# Shaping an antibody against a HepT toxin

How does an antibody cover exposed hydrocarbon while accommodating the polar groups around it? This site on a HepT family RNase toxin, from an Exiguobacterium type VII toxin-antitoxin system, poses that problem: its helices display leucine, isoleucine and valine among glutamate, glutamine and arginine.

Target sequence: MDNAVLHKIKTIENALRRIQDVYADAPNLLKDYTKLDSIIMNIQRACEASIDLSMYLVRTHKLGIPKSRRDGFRLLEEAHLIDVSLAISLINMIEFCRIAIHDDQAIDLNNLRKIINHQLEDFLTFILIVVQSDI

Starting antibody Fv: VH: EVQLVESGGGLVQPGGSLRLSCAASGFDFRSSAMSWVRQAPGKGLEWVSVIGPLGRTGYADSVKGRFTISRHNSKNTLYLQMNSLRAEDTAVYYCARDEAGLKVWGQGTTVTVSS VL: DIVMTQSPSFLSASVGDRVTITCRASQGVYSLVAWYQQKPGKAPKLLIYAYWWLQSGVPSRFSGSGSGTEFTLTISSLQPEDFATYYCQQLDSSLLYTFGQGTKLEIK

Structure prediction before any mutation:
């Protein structure tokens, strides 16, 4: 396995572990901006590493020419390497981070709790697909 | 609901052949990696083979050259062709869907290799 | 091939005990380690993947940790329904998926 790919996978795992640790200690996220910012930045780290891994898969499997850096998930879904629900989940988390980083006043805490409790495992599903793509 | 149902197990003599099938439903089969895992009577789990969404395959050393994994995406079916069977291949054979771990398992089908 | 070695192979404990099962890889592995529970006559059930991530529907008394070559499954307060055999598995496809030999957990 390529060392750059391993580095991106480790980035995702470390980000997810950090999110879970911080969330367990922060029952009221609204009152602790340091913990809130830590969680959002670690979701962003996981998103950026996932984008990089998607482009790696697009390149190595020759899945076409992406229209943008974030178009890789569409190409993966069209090639049946990921299903549509995984692609939507990853894209939605990427969009959540874009909004949260550019407009802190617009942070949707209900959506954030949904991401933390129900969508973070989609990063792990994606990592597994990347690891299995060497097959 | 997500289901995996194995079939094709039975009694076969050493040196014989057998083909296992695994019918999948309730998920996007063509986008999933799929594995065969076996368990000999009273023994632990042994991974046998994997096939990815793009059709690349992996095999345990103990079955390499004798077993062939394949998939038919339009039929949502996974196969294991087992040739040159040996007594040590006697086991319950499970198919499993790989989604961040082997999350969905079938009920298993029993293969007995005995003279 | 990677060998995944579990210890202990057999464990007897009382309801309420804290139980730890260890899985050691024969060489450094990437962190995609999973843990399974299997009851007699049943297919295995995924408990934990990515060495620490709890599968949906699994009680919170189960947890995982580890790094490098050594990974652990912990049951913080053993319940009667936890009597089973436990397996670790390495999931890195470049190393070909391998299971540990299993740990049989009996409740006193």
């Amino acid at each position: 396995m390529d060392n750059a790919v391993l580095h991106k996978i480790k980035t995702i795992e470390n980000a997810l572990r950090r999110i879970q640790d911080v969330y367990a200690d922060a029952p009221n996220l609204l009152k602790d901006y340091t913990k809130l910012d830590s969680i959002i930045m670690n979701i962003q780290r996981a998103c950026e590493a996932s984008i990089d891994l998607s482009m790696y898969l697009v390149r190595t499997h020759k899945l076409g020419i992406p229209k943008s850096r974030r178009d890789g998930f569409r190409l993966l879904e069209e090639a049946h390497l990921i299903d549509v629900s995984l692609a939507i989940s990853l894209i939605n988390m990427i969009e959540f981070c874009r909004i949260a980083i550019h407009d802190d006043q617009a942070i949707d805490l209900n959506n954030l709790r949904k991401i933390i409790n129900h969508q973070l495992e989609d990063f792990l599903t994606f990592i597994l697909i990347v690891v299995q793509s060497d097959i | 609901e997500v289901q995996l149902v194995e079939s094709g197990g039975g009694l076969v003599q050493p040196g014989g052949s057998l083909r296992l099938s695994c019918a999948a439903s309730g998920f996007d089969f063509r986008s999933s990696a799929m594995s065969w895992v076996r368990q000999a009577p009273g023994k632990g789990l042994e991974w046998v083979s994997v096939i990815g969404p793009l059709g690349r395959t992996g095999y345990a050393d103990s079955v390499k050259g004798r077993f062939t994994i394949s998939r038919h995406n339009s039929k949502n079916t996974l196969y294991l062709q087992m040739n040159s069977l040996r007594a040590e291949d006697t086991a319950v054979y499970y198919c499993a869907r790989d989604e961040a771990g082997l999350k969905v398992w079938g009920q298993g089908t029993t293969v007995t290799v005995s003279s | 091939d990677i060998v995944m070695t579990q210890s202990p192979s057999f464990l007897s404990a009382s309801v309420g005990d804290r139980v730890t099962i260890t899985c050691r890889a024969s060489q450094g592995v990437y962190s995609l380690v999973a843990w399974y529970q299997q009851k007699p006559g049943k297919a295995p059930k995924l408990l934990i993947y990515a060495y620490w991530w709890l599968q949906s529907g699994v009680p919170s008394r189960f947890s995982g940790s580890g790094s490098g070559t050594e990974f652990t499954l912990t049951i913080s307060s053993l319940q009667p329904e936890d009597f089973a055999t436990y397996y670790c598995q390495q999931l890195d496809s470049s190393l070909l998926y391998t299971f540990g030999q299993g740990t049989k957990l009996e409740i006193k």

All structures here are computer models, and every outcome is predicted from them rather than measured. Antibody residues are marked HC (heavy chain) or LC (light chain) and numbered sequentially along each chain; unmarked residues belong to the target. Each candidate is made from the incumbent, the best design so far.

## 1. LC S93A/Y97H

How does LC S93A/Y97H compare with the starting design in affinity?

Result: It is predicted to fall short. In CDR-L3, LC S93 rests against V131 and LC Y97 hydrogen-bonds to Q132. The candidate cannot be placed reliably on the target. The shorter histidine may miss Q132, but either swap could be responsible.

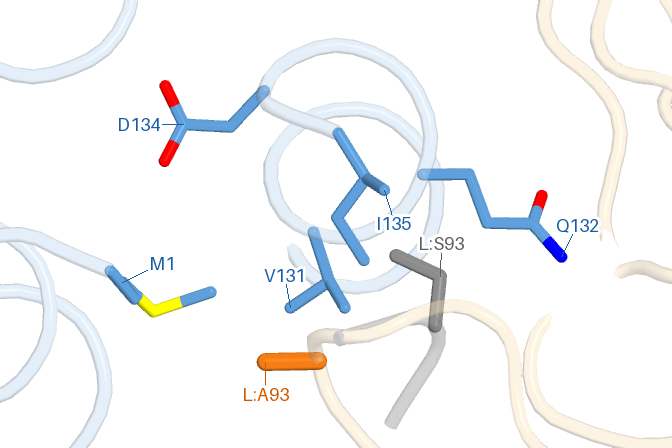
LC S93A near V131 and Q132, with the old side chain gray, the new one orange and target residues blue. Here and below, any dashes link polar atoms that lie close in one sampled model; some don't hold up in repeat predictions, and the text doesn't count them.

## 2. HC D98G

Quick check on HC D98G: gain, loss, or wash?

Result: A predicted loss. HC D98 in CDR-H3 touches L128 and hydrogen-bonds to Q132. No dependable pose emerges with glycine, which has no side chain to offer either residue and may loosen the loop.

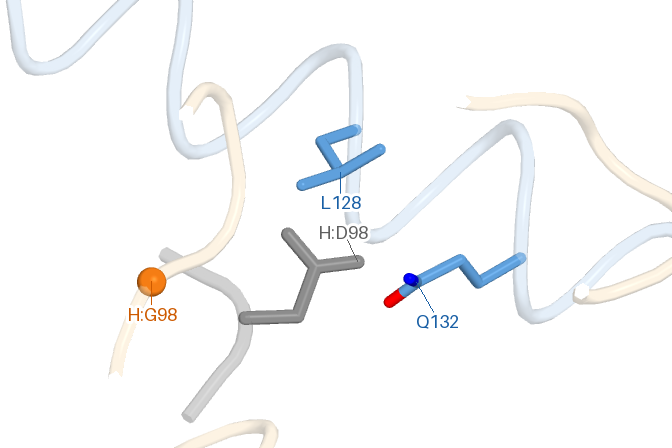
HC D98G beside target L128 and Q132.

## 3. HC D98E/A100Y

How does HC D98E/A100Y alter the interaction?

Result: The computed interaction is diminished. Both original residues meet L128, and HC D98 also bonds to Q132. The new geometry is uncertain; a longer acid might misalign that bond, or tyrosine might crowd the helix.

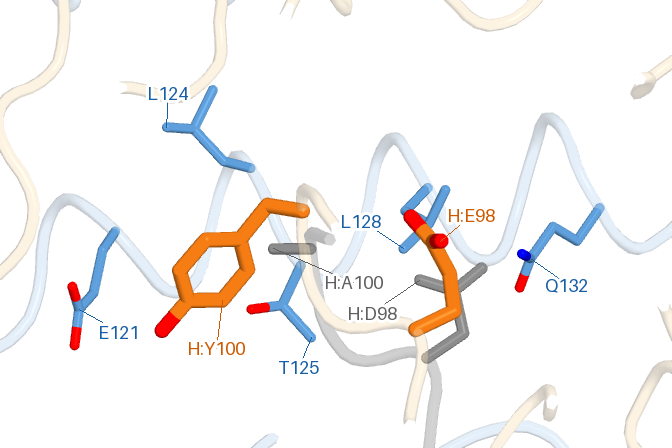
HC D98E/A100Y with target T125, L128 and Q132.

## 4. HC S31K

How does HC S31K measure up to the incumbent?

Result: Its predicted affinity falls short. HC S31 in CDR-H1 nestles against the loop at H80, I82 and D83, hydrogen-bonding to the H80 backbone. Lysine may be too long for this spot, though its placement is unresolved.

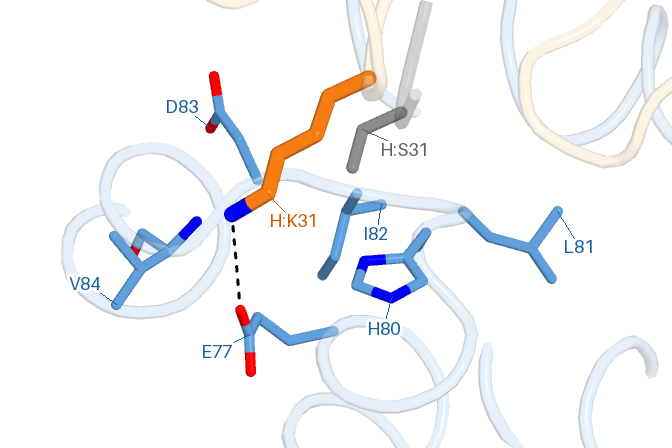
HC S31K by target H80, I82 and D83.

## 5. HC P53L/L54F and LC D92E

Is HC P53L/L54F with LC D92E a gain, a loss, or a wash?

Result: A modelled loss. HC P53 and HC L54 cover L81, the latter also reaching H61, while LC D92 grazes V131. The candidate has no trustworthy pose. Removing proline and adding bulk could reshape CDR-H2, but the swaps cannot be judged separately.

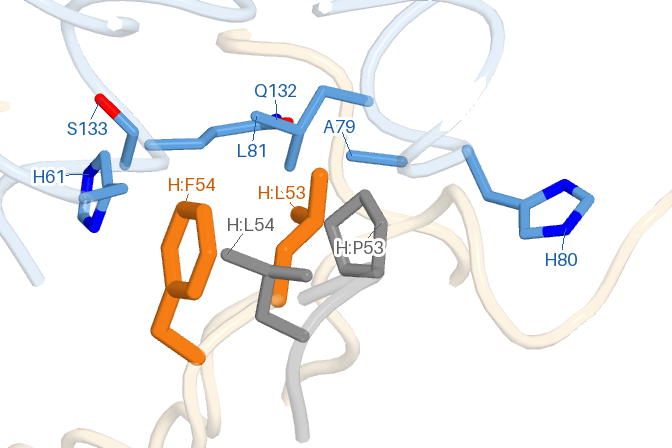
HC P53L/L54F near target H61 and L81.

## 6. LC Y30E

What does LC Y30E do to the interaction?

Result: It is predicted to weaken it, so the starting design remains the incumbent. LC Y30 in CDR-L1 leans on L6. Glutamate's contacts are unknown, but a carboxylate is probably a poorer partner for leucine than an aromatic ring is.

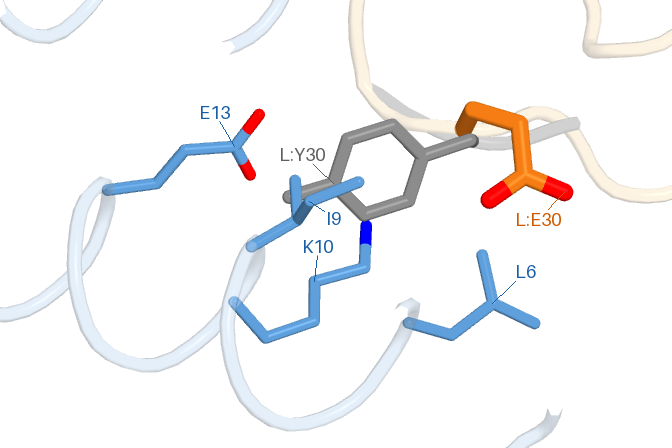
LC Y30E with target L6, I9, K10 and E13.

## 7. HC G52L/E99V and LC W52F

How does HC G52L/E99V with LC W52F compare with the incumbent?

Result: It is predicted to outperform it by far and becomes the incumbent. Where HC G52 only brushes I135, HC L52 packs against Q132. HC V99 skims T125 and L128, loosening the glutamate's contact with T125. LC F52 keeps tryptophan's contacts with L16 and R17 but gives up E13.

Elsewhere, HC S31 loses its H80 backbone bond and I82 contact, and HC P53 leaves L81. The added leucine may fill empty space, but the contacts alone do not explain so large a gain, and no swap is isolated.

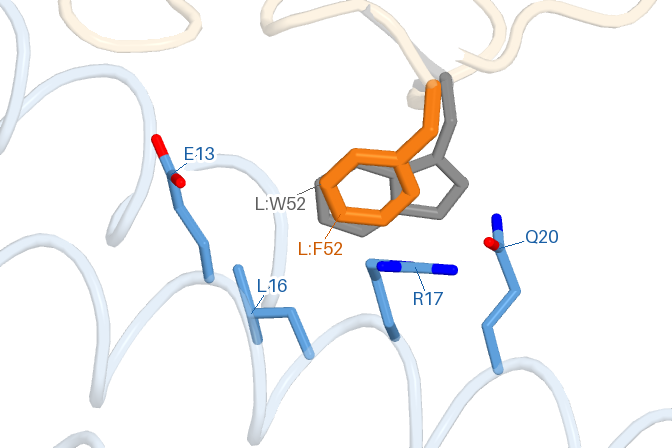
LC W52F among target E13, L16, R17 and Q20.

## 8. HC A100P and LC L32F

HC A100P with LC L32F: gain, loss, or wash?

Result: A predicted gain, and both swaps carry forward. HC P100 keeps alanine's contact with T125 and adds E121. LC F32 covers I127, L128 and V131, as leucine does, and HC S31 regains its H80 backbone bond. Proline may steady CDR-H3 and phenylalanine may fill the hydrophobic patch better; their shares are unknown.

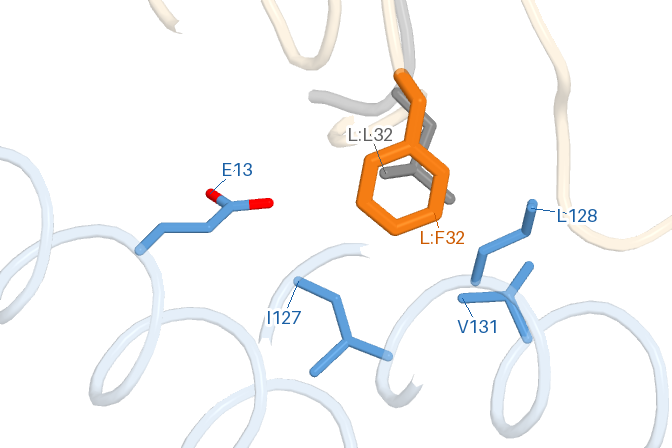
LC L32F against target I127, L128 and V131.

## 9. HC R30Y and LC F32V/S93I

How does HC R30Y with LC F32V/S93I change the interaction?

Result: The modelled interaction is greatly diminished. In the incumbent, HC R30 lies against H80, LC F32 covers the hydrophobic patch, and LC S93 just reaches M1 and V131. No reliable arrangement emerges for the candidate. Valine may be too small for the patch, although the other swaps could also contribute.

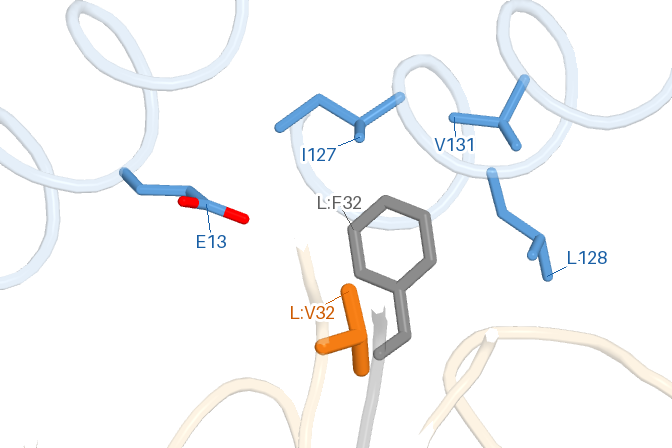
LC F32V facing target I127, L128 and V131.

## 10. LC Q55Y

Where does LC Q55Y stand relative to the incumbent?

Result: It matches it closely in predicted affinity and is not kept. LC Q55 in CDR-L2 only grazes E121, and tyrosine finds no lasting partner. LC Y30 picks up K10, while HC S31 loses its H80 backbone bond. The swapped position seems peripheral in this design.

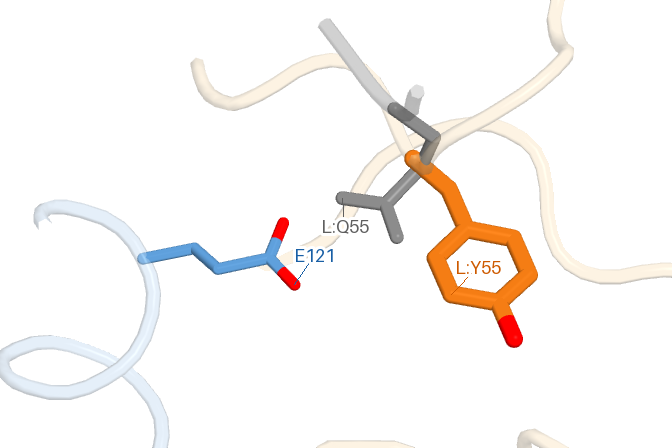
LC Q55Y near target E121.

## 11. LC F52D

Quick check on LC F52D: gain, loss, or wash?

Result: A large predicted loss. LC F52 in CDR-L2 lies across L16 and R17. Aspartate might seem a natural partner for that arginine, yet no convincing pose results. This spot probably favors nonpolar cover for the leucine and the arginine's hydrocarbon stem.

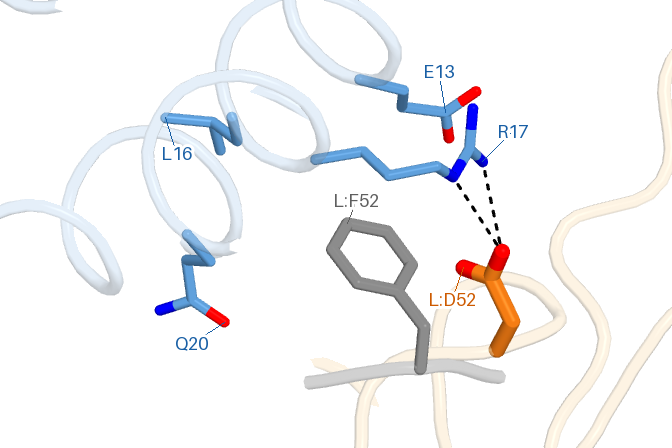
LC F52D with target E13, L16, R17 and Q20.

## 12. LC F52S

How does LC F52S affect the interaction?

Result: The computed interaction is sharply diminished. Serine gives up the L16 and R17 contacts without forming stable replacements, and HC S31 loses its H80 backbone bond. Since a small neutral residue also fares badly, losing the ring is a likelier shared cause than aspartate's charge.

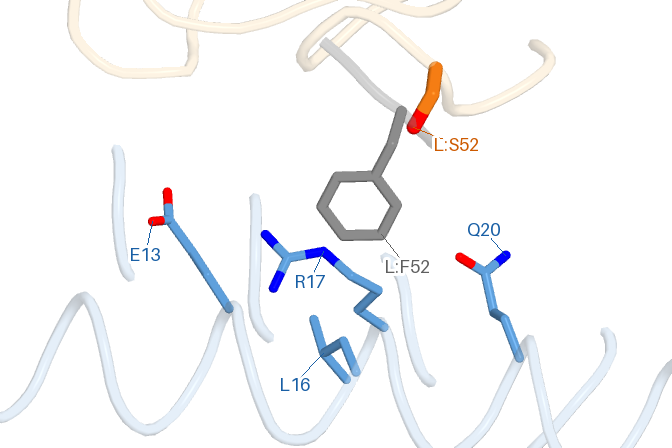
LC F52S beside target L16 and R17.

## 13. HC R56P

How does HC R56P compare with the incumbent in affinity?

Result: It is predicted to match it closely, and the incumbent stays. HC R56 in CDR-H2 hydrogen-bonds to the backbone of Q132 and D134, whereas proline makes no persistent contact. The HC S31 bond to H80 also goes, while LC L95 gains I135. The lost bonds may be worth little in competition with water, or the new packing may compensate.

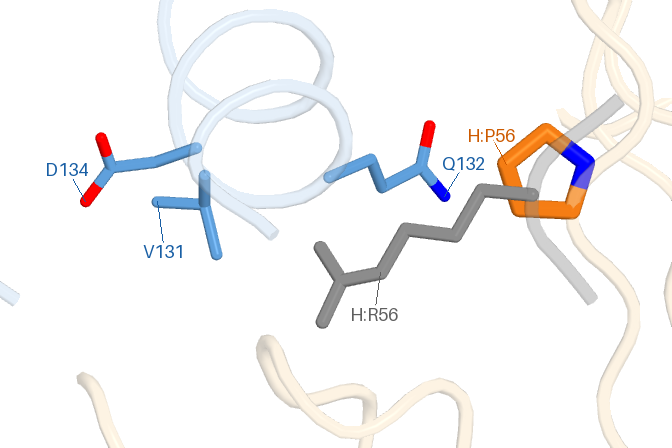
HC R56P near target V131, Q132 and D134.

## 14. HC A33H and LC F32L/W53Y

Is HC A33H with LC F32L/W53Y a gain, a loss, or a wash?

Result: A large computed loss. HC A33 hardly reaches Q132, while histidine hydrogen-bonds to it and touches I129. LC L32 retains phenylalanine's partners. LC Y53 keeps tryptophan's E121 and L124 contacts but trades L120 for packing and a hydrogen bond with Q20. HC S31 loses its H80 backbone bond.

The contacts do not readily explain the drop. Smaller LC side chains may bury less surface, or histidine may be costly to accommodate. New hydrogen bonds are no guarantee of improvement.

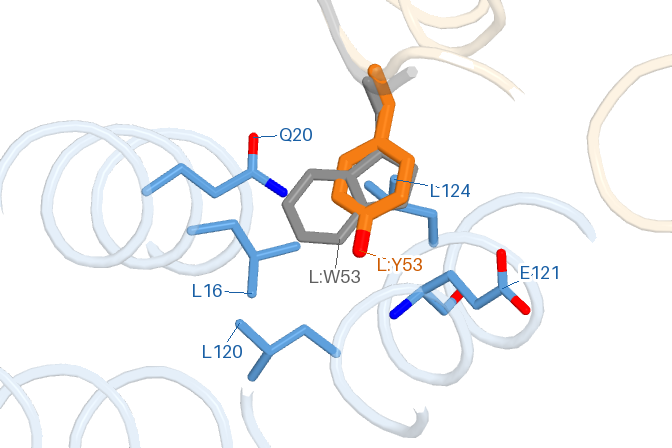
LC W53Y among target Q20, L120, E121 and L124.

## 15. LC Y49I

How does LC Y49I alter the interaction?

Result: The predicted interaction is enhanced, and the swap is kept. At this framework position, tyrosine touches L124, while isoleucine touches both L124 and E121. LC W53 gains a hydrogen bond to E121, although LC F32 loses V131 and HC S31 its H80 backbone bond. The more compact side chain may let its neighbors settle around E121.

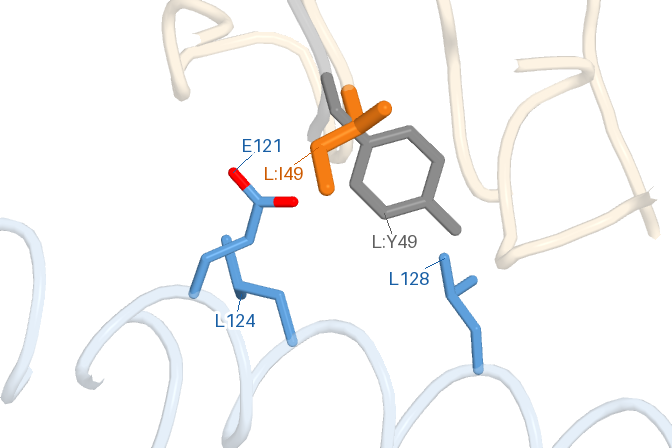
LC Y49I with target E121, L124 and L128.

## Which design comes out ahead?

Candidate 15 is the best overall, with predicted binding far better than at the start. It carries HC G52L/E99V/A100P and LC L32F/Y49I/W52F.

Final sequence: VH: EVQLVESGGGLVQPGGSLRLSCAASGFDFRSSAMSWVRQAPGKGLEWVSVILPLGRTGYADSVKGRFTISRHNSKNTLYLQMNSLRAEDTAVYYCARDVPGLKVWGQGTTVTVSS VL: DIVMTQSPSFLSASVGDRVTITCRASQGVYSFVAWYQQKPGKAPKLLIIAYFWLQSGVPSRFSGSGSGTEFTLTISSLQPEDFATYYCQQLDSSLLYTFGQGTKLEIK

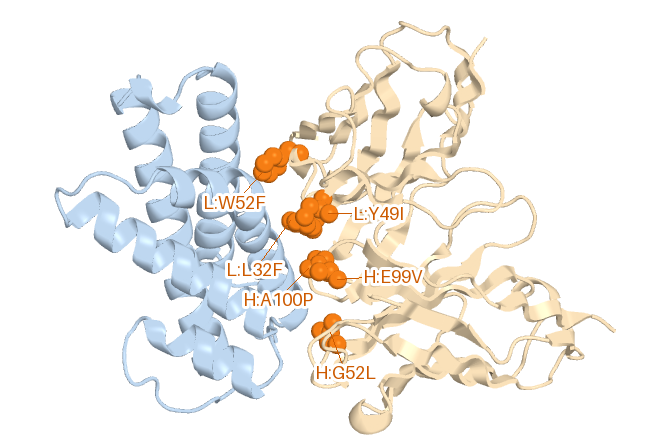
The final complex, with the target pale blue, the antibody pale orange and side chains that differ from the start as orange spheres.

## What does this target want from a binder?

The predictions favor nonpolar cover for the helices. Single swaps support aromatic rings at LC 52, over L16 and R17, and at LC 30, by L6, along with isoleucine over tyrosine at LC 49, by L124. LC F32 on I127 and L128, LC W53 on L120 and L124, HC P100 on T125 and L128, and HC L52 on Q132 extend this cover, though their support comes only from combined swaps.

Polar partners complete the modelled interface. HC D98 and LC Y97 hydrogen-bond to Q132, while HC R97 and HC K103, neither varied here, form salt bridges with D83 and E121 respectively. HC 31 favors small serine over lysine, even though its H80 backbone bond appears dispensable.

Above all, the predictions argue against small polar or acidic residues at LC 52. They also disfavor glutamate at LC 30 and glycine at HC 98, whereas LC 55 and HC 56 each tolerate the one replacement tried.